# Changing a nanobody against a Bacteroidales phosphohydrolase

The target was a phosphohydrolase from Bacteroidales, possibly a single domain of the full protein. The binder was a nanobody of 124 residues.

Target sequence: MTKIVYAAGSVAHKLHTGQMDKGGNDYFESHLLKVASRGFDWKEKVVGFLHDASEDCDVTVEDVLRMLDAEISKVVENPEENWWEEWMEDIDVYPCEVTHSITDEEREELKNALNLLNHHTASSREEYIAHISENRLALRVKMHDLENNMDLTRIPQPTAKDFARVERYRREYEFLTNALHNCVSG

Starting nanobody: QVQLQESGGGLVQPGGSLRLSCAASGRTYDILVMGWFRQAPGKGREFVASIFTVLGKTDYTDSVKGRFTISRDNAKNTMYLQMNNLKPEDTATYYCARIKNYRSIRDVDYYAHWGQGTQVTVSS

In silico complex, binder last:
Amino acid sequence: MTKIVYAAGSVAHKLHTGQMDKGGNDYFESHLLKVASRGFDWKEKVVGFLHDASEDCDVTVEDVLRMLDAEISKVVENPEENWWEEWMEDIDVYPCEVTHSITDEEREELKNALNLLNHHTASSREEYIAHISENRLALRVKMHDLENNMDLTRIPQPTAKDFARVERYRREYEFLTNALHNCVSG
Amino acid sequence: QVQLQESGGGLVQPGGSLRLSCAASGRTYDILVMGWFRQAPGKGREFVASIFTVLGKTDYTDSVKGRFTISRDNAKNTMYLQMNNLKPEDTATYYCARIKNYRSIRDVDYYAHWGQGTQVTVSS
């Protein structure tokens, strides 16, 4: 689990190199790391790191998952190789937990959530949010994403468009919260 | 911090072949994509081919598909461009580079750490 989460963060950090948020902050640090840090388990953290990769970069979800597999293999083959970065101290992982390889079932779960979180896969914003609400992993990660995106303090001088966007996010967040409460698993 | 050096250019007759090399030194472990570009006199640099360093996934501009093959030897940190059935319009200075922004694999503006270039001349 720990090395899988760090591998996902490393892939995201590389893919989003040089990308900035609306406030001019480094996108990995201001968004992806924050979203992943809100994750409850390793799947939410991994998807949190990777949820914008196929949307923002010229890669498919399958490319991203193959990069994740390769990055995990580097850590296993070279455990003393130092690719540690300061951001790794900011992610809450349980170092005493036993780690394992991603099973085919787990990989399919990550793939499905990542596909749903790419807004290009839906015909409208409403359809996008509705499809996400039917998948617990995507739902949880999208709530973390919206929590970060609603933080206007990252934008020094918010415009009327910024306030309107945050109001839409607030309505979507409420919808997802209600969908989560209607589920027996959490 | 990464340094790239092209080699293998030369003068060749139409229909001939050349193999270009791009040797990488320095810090290469975080490079996910490398590419070949070319520049004919009076023109801008244009995309020729790219390769994902770990995945092996390749991409080619239409005019070279089936004639050029990009590959990489990870042990040697060297990328190759095998150019077969060369045509006069392939005459250019060929450059290798690493990607610096993954928004587009084909966009010259998203590549950096350019080598010095190697001349390929295809002439009767």

The site combined helical target residues (Lys14, Leu15, Asp56, Asp63, Arg66, Met67 and Ala70) with loop residues (Thr17 and Cys57 through Thr60). Numbering runs sequentially along each chain, with no antibody scheme.

At the start, the nanobody's CDR1 loop set Asp30 against target Lys14, and Leu32 against Lys14 and Leu15. CDR2 brought Phe52, Leu55 and Lys57 to the stretch from target Val59 to Met67, while CDR3 placed Tyr102 and Ile105 near target Asp58.

All structures and binding changes described here were predicted by computation, and none was observed experimentally. Each mutant was built on and compared with the best design so far, called the template.

## I105L

With I105L in CDR3, the nanobody was expected to be a stronger binder. Both isoleucine and leucine rested against target Asp58 and formed a backbone hydrogen bond to it. Moving the side-chain branch away from the backbone may have eased the fit, although the unchanged contacts did not explain the gain. This mutant became the template.

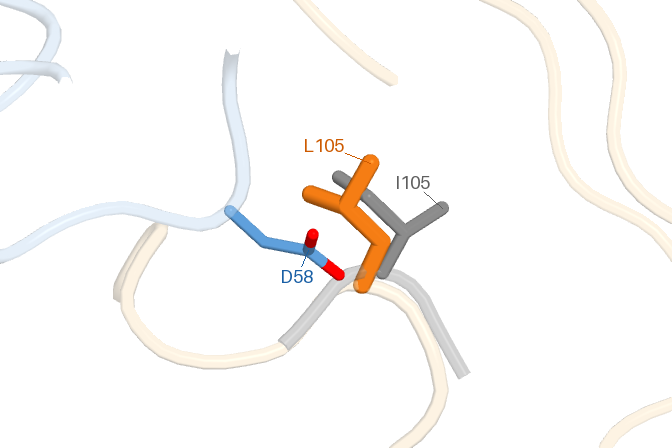
I105L beside target Asp58, with the old side chain in gray, the new one in orange and target residues in blue. Here and below, any dashes link polar atoms that lie close in one sampled model; the text follows the consensus of the predictions, so the two can differ.

## K57N

Predicted binding was far weaker after K57N in CDR2. The binder's Lys57 had formed a salt bridge with target Asp63, and the mutant could not be placed reliably on the target. Asparagine is shorter and neutral, so losing that charge pair was a likely cause. Lysine stayed.

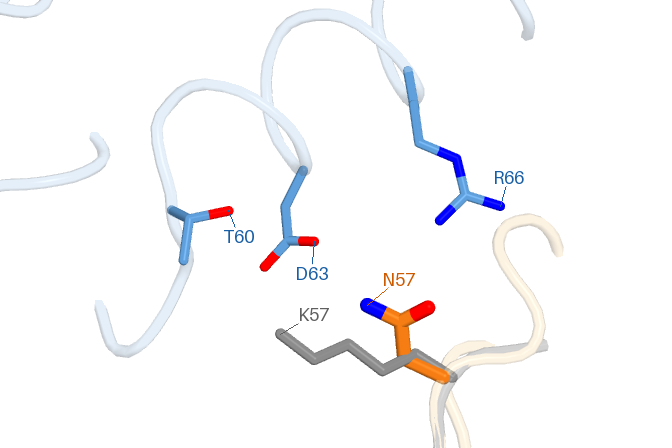
K57N laid onto the template's pose, near target Thr60, Asp63 and Arg66.

## L32I

The CDR1 change L32I was expected to reduce affinity sharply. Leucine had lain against target Lys14 and Leu15, whereas isoleucine met Lys14 and Met67. The binder's Asp30 also lost its packing with Lys14. Since these side chains are isomers, shape probably mattered more than hydrophobicity here. The template kept leucine.

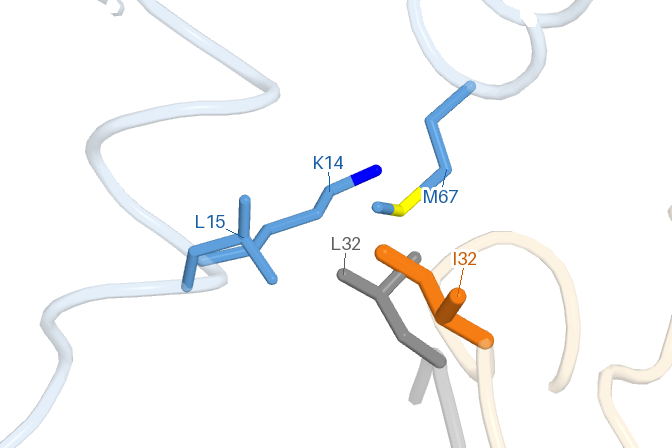
L32I with target Lys14, Leu15 and Met67.

## L105K

L105K in CDR3 gave a mutant expected to be a much weaker binder. Lysine preserved leucine's contacts with target Asp58, adding a salt bridge and a hydrogen bond to that residue's backbone. Elsewhere, however, binder Asp30 came away from target Lys14, and binder Leu32 from Leu15. The new polar contacts may have come at the cost of CDR1's fit, and the change was dropped.

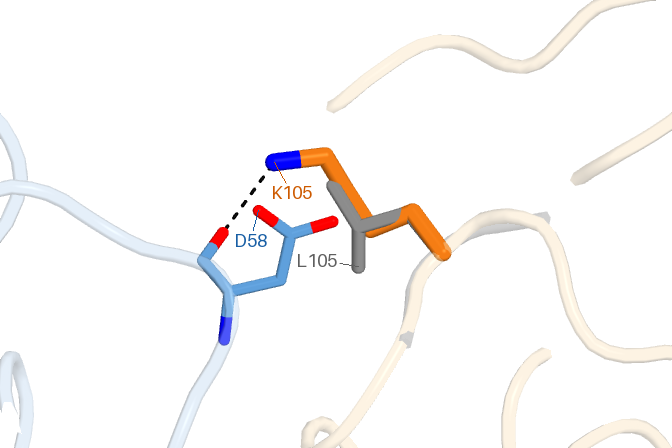
L105K next to target Asp58.

## D30Y/Y102L

Combining D30Y in CDR1 with Y102L in CDR3 made predicted binding far weaker. Asp30 had touched target Lys14. Tyr102 had contacted target Lys14, Leu15 and Cys57, with a backbone-to-backbone hydrogen bond to Asp58. No dependable arrangement emerged for the mutant, and the loss could not be divided between the removed charge and the removed ring. Neither change was kept.

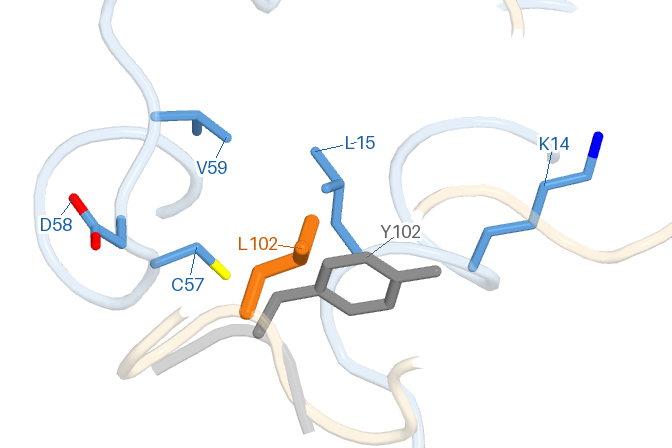
Y102L laid onto the template's pose, among target Lys14, Leu15, Cys57, Asp58 and Val59.

## Y29E/R103K

Together, Y29E in CDR1 and R103K in CDR3 were expected to enhance affinity. Tyr29 had only grazed target Lys14 and Lys74, and glutamate grazed just Lys14. Position 103 stayed in faint contact with target Asp56, Cys57 and Asp58, while binder Asp30 loosened from Lys14.

An acid near target lysines could have been electrostatically favorable, but neither change was isolated and the contacts offered no clear explanation. Both entered the template.

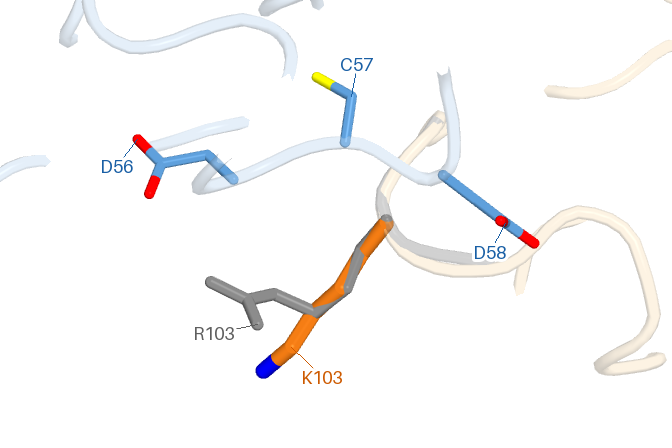
R103K near target Asp56, Cys57 and Asp58.

## D30Q

On its own, D30Q in CDR1 was expected to cause a large drop in affinity. Asp30 now only brushed target Lys14, yet with glutamine the complex could not be modelled with confidence. The aspartate may have supplied charge attraction or helped shape its loop, roles that need little direct contact. It was retained.

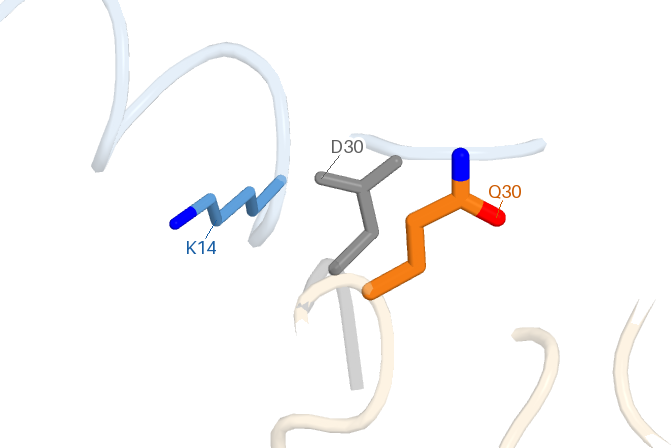
D30Q laid onto the template's pose, beside target Lys14.

## E29W/K103W

The double mutant E29W/K103W was expected to be a far weaker binder. Glu29 in CDR1 had sat at the fringe of target Lys14, and Lys103 in CDR3 at the fringe of Asp56 through Asp58. With two tryptophans, the binding geometry became uncertain. Bulky rings may have suited these polar margins poorly, though either change could have been responsible. Both were discarded.

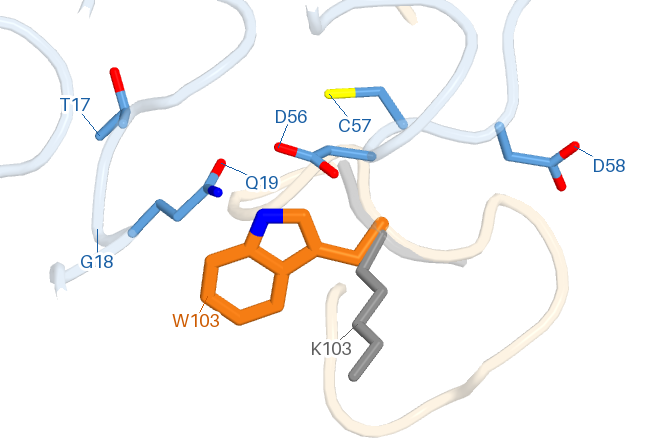
K103W with target Thr17, Gly18, Gln19, Asp56, Cys57 and Asp58.

## L55I

Predicted binding was stronger with L55I in CDR2. Like leucine, isoleucine nestled against target Asp63, Arg66 and Met67 and made a backbone hydrogen bond to Arg66. A nonpolar side chain can cover both methionine and the carbon stretches of charged residues. Isoleucine perhaps fitted this helix face more closely, though the contacts were the same. The change was carried forward.

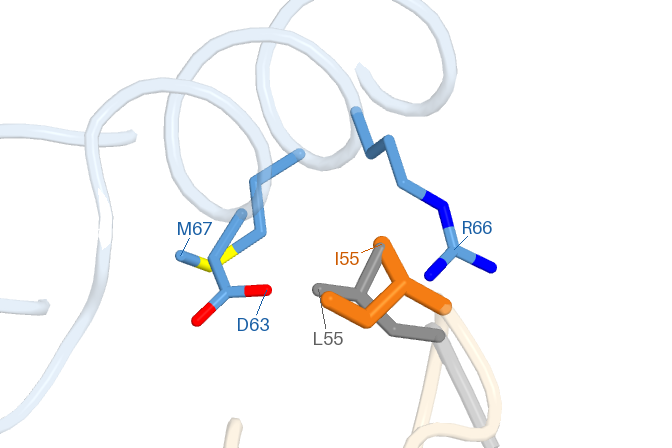
L55I against target Asp63, Arg66 and Met67.

## L32Q

L32Q in CDR1 was expected to reduce affinity. As isoleucine had done, glutamine contacted target Lys14 and Met67 and gave up Leu15. The binder's Asp30 gained a salt bridge with Lys14, which apparently did not make up for the lost hydrophobic contact. Leu32 remained.

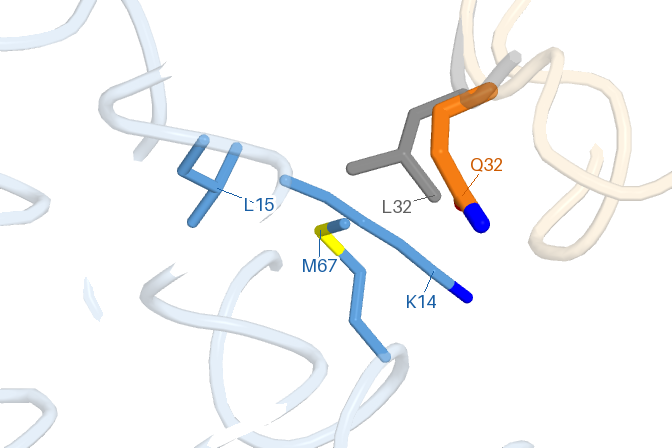
L32Q with target Lys14, Leu15 and Met67.

## L32R

With L32R at the same position, predicted binding was much weaker. Leucine's contacts with target Lys14 and Leu15 gave way to a complex with no trustworthy placement. Arginine would have put a long, positive side chain beside a lysine and a nonpolar leucine, plausibly a poor match for both. The template was unchanged.

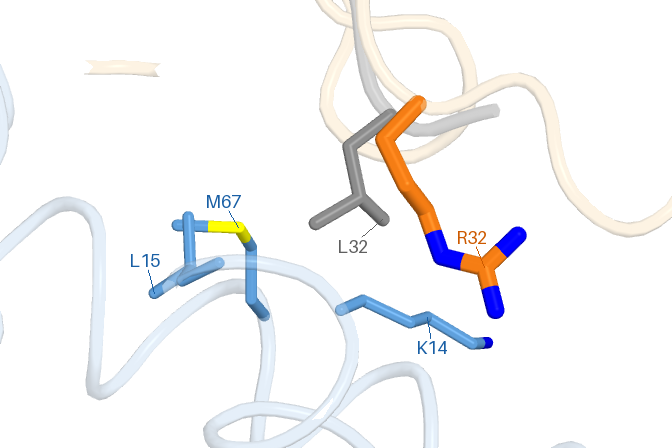
L32R laid onto the template's pose, near target Lys14, Leu15 and Met67.

## K100N

K100N in CDR3 left predicted binding about the same. Lysine and asparagine each made only glancing contact with target Thr17, suggesting that the charge here contributed little. The change was not adopted.

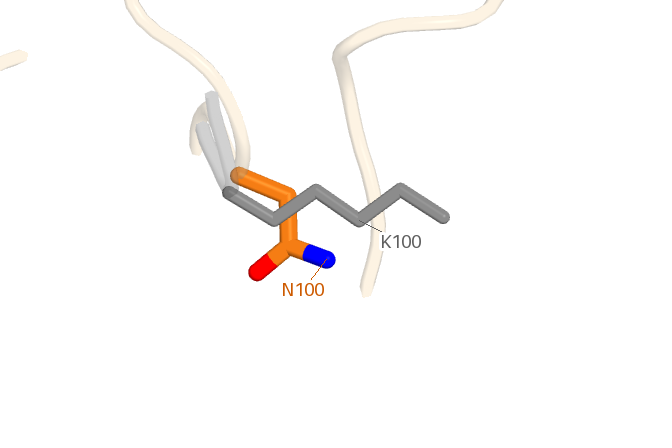
K100N, with no target residue close enough to be drawn.

## Y102L

Made alone, Y102L in CDR3 was expected to give a weaker binder. In this template, Tyr102 lay against target Leu15 and Cys57 and hydrogen-bonded to Asp58 backbone to backbone. Leucine kept all of these contacts, so the broad aromatic ring may simply have covered the patch better. The drop was milder than with D30Y/Y102L, hinting that D30Y had contributed there, although the templates differed. Tyrosine stayed.

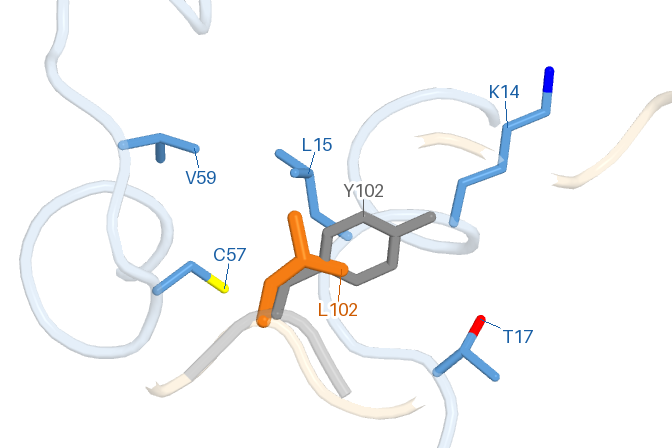
Y102L among target Lys14, Leu15, Thr17, Cys57 and Val59.

## Y102V

Predicted binding was also weaker with Y102V. Valine retained tyrosine's contacts with target Leu15 and Cys57, as well as the main-chain hydrogen bond to Asp58. This supported the inference that a smaller aliphatic group could reach the same partners without filling the space as well. It was not kept.

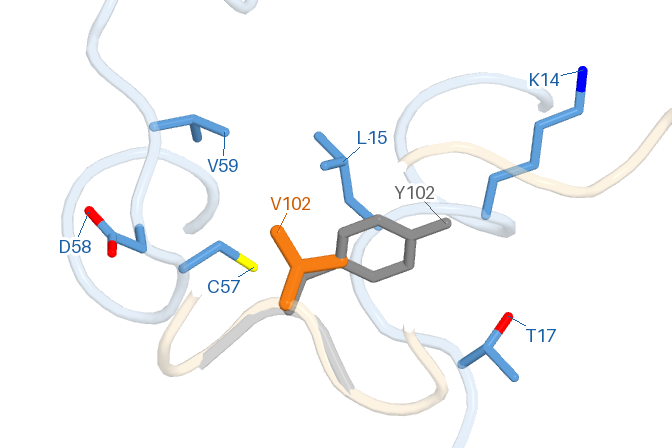
Y102V among target Lys14, Leu15, Thr17, Cys57, Asp58 and Val59.

## L32V/L105K

Pairing L32V in CDR1 with L105K in CDR3 was expected to reduce affinity greatly. Valine lost target Leu15 and only skimmed Lys14 and Met67. Lys105 again added a salt bridge and a hydrogen bond to target Asp58, and binder Phe52 gained contact with Asp63. Because L105K alone had fared badly on an earlier template, valine's share of the loss was unclear. Both leucines were retained.

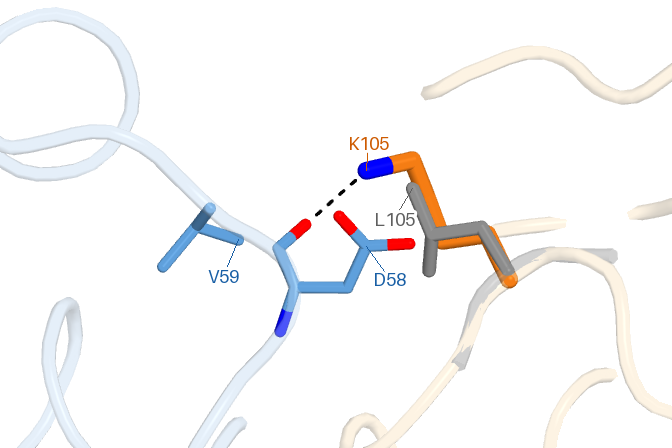
L105K beside target Asp58 and Val59.

## D30E/Y102D

D30E in CDR1 plus Y102D in CDR3 made for much weaker predicted binding. Asp30 had been just within reach of target Lys14, with Tyr102 covering Leu15 and Cys57, but the mutant's position on the target was unresolved. Glutamate kept the charge while lengthening the side chain. Asp102 brought an acid to a nonpolar patch near target Asp58. Either could have hurt, and neither was kept.

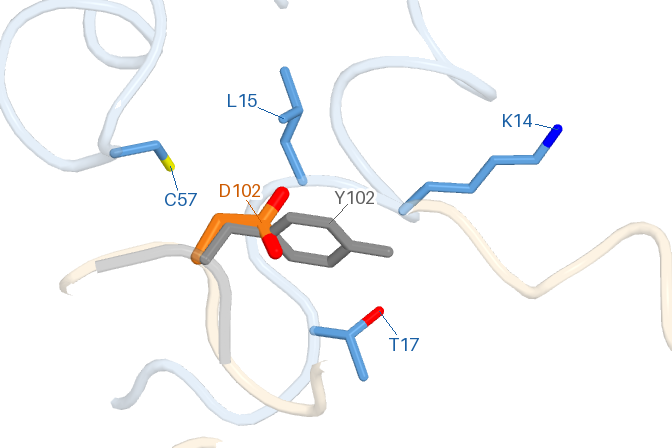
Y102D near target Lys14, Leu15, Thr17 and Cys57.

## I55Q

The I55Q mutant, altered in CDR2, was expected to be a far weaker binder. Isoleucine had fitted against target Asp63, Arg66 and Met67, while glutamine yielded no convincing complex. Since leucine and isoleucine had both been accommodated, this spot probably needed a nonpolar side chain. Ile55 stayed.

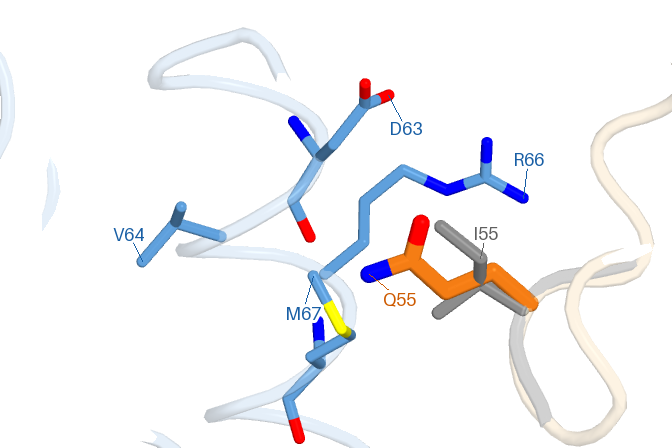
I55Q laid onto the template's pose, near target Asp63, Val64, Arg66 and Met67.

## D30N/K103R

Predicted binding fell steeply with D30N in CDR1 and K103R in CDR3. Position 30 still made marginal contact with target Lys14, as did position 103 with Asp56 through Asp58, so the contacts did not account for the loss. Arginine restored the starting residue, which cast suspicion on the loss of Asp30 without proving it responsible. Both changes were set aside.

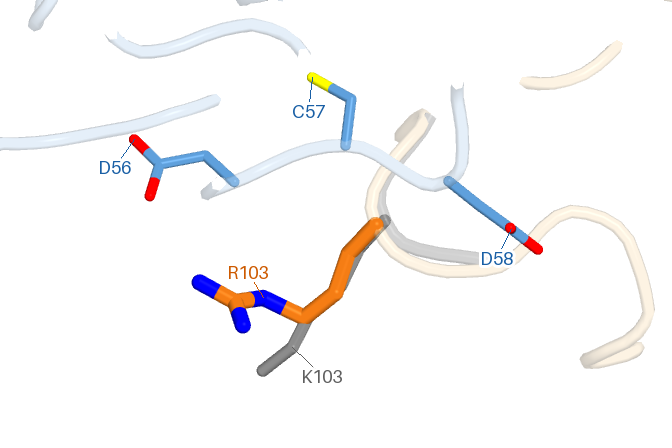
K103R near target Asp56, Cys57 and Asp58.

## The final design

The best design overall carried Y29E/L55I/R103K/I105L. It was expected to be a far stronger binder than the starting nanobody, and its interface was modelled with confidence.

Final nanobody: QVQLQESGGGLVQPGGSLRLSCAASGRTEDILVMGWFRQAPGKGREFVASIFTVIGKTDYTDSVKGRFTISRDNAKNTMYLQMNNLKPEDTATYYCARIKNYKSLRDVDYYAHWGQGTQVTVSS

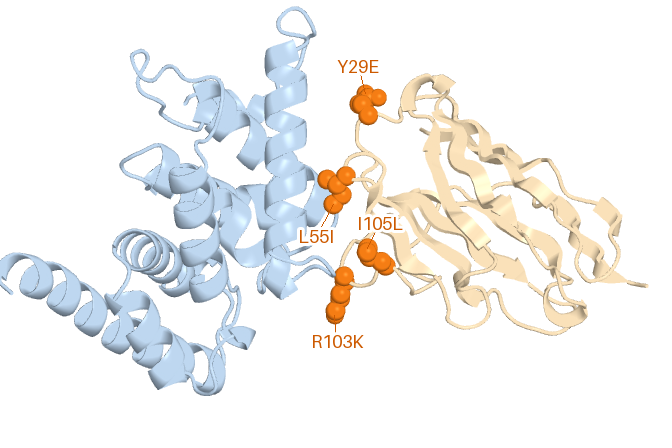
The whole final complex, with the target in pale blue, the binder in pale orange and the side chains that differ from the start as orange spheres.

## What this target wants from a binder

The predictions favored a largely hydrophobic interface supported by backbone hydrogen bonds and a salt bridge. In CDR1, they favored leucine at position 32, reaching target Lys14 and Leu15. In CDR2, they favored isoleucine at 55 against the helix bearing Arg66, and lysine at 57 paired with target Asp63. Binder Phe52 covered target Val59 and Met67, but was never varied. In CDR3, they favored tyrosine at 102 over target Leu15 and Cys57, and leucine at 105, both hydrogen-bonded through the backbone to Asp58.

At the binder's margins, Glu29 and Lys103 were favored as a pair, and position 100 tolerated asparagine. Asp30 was worth keeping despite its light contact, since every mutant that replaced it had far weaker predicted binding.

The predictions argued against replacing Leu32 even with its isomer, neutralizing Lys57, shrinking Tyr102, putting glutamine at 55, or placing tryptophans at both 29 and 103. They also disfavored lysine at 105, where an added salt bridge came with lost packing elsewhere.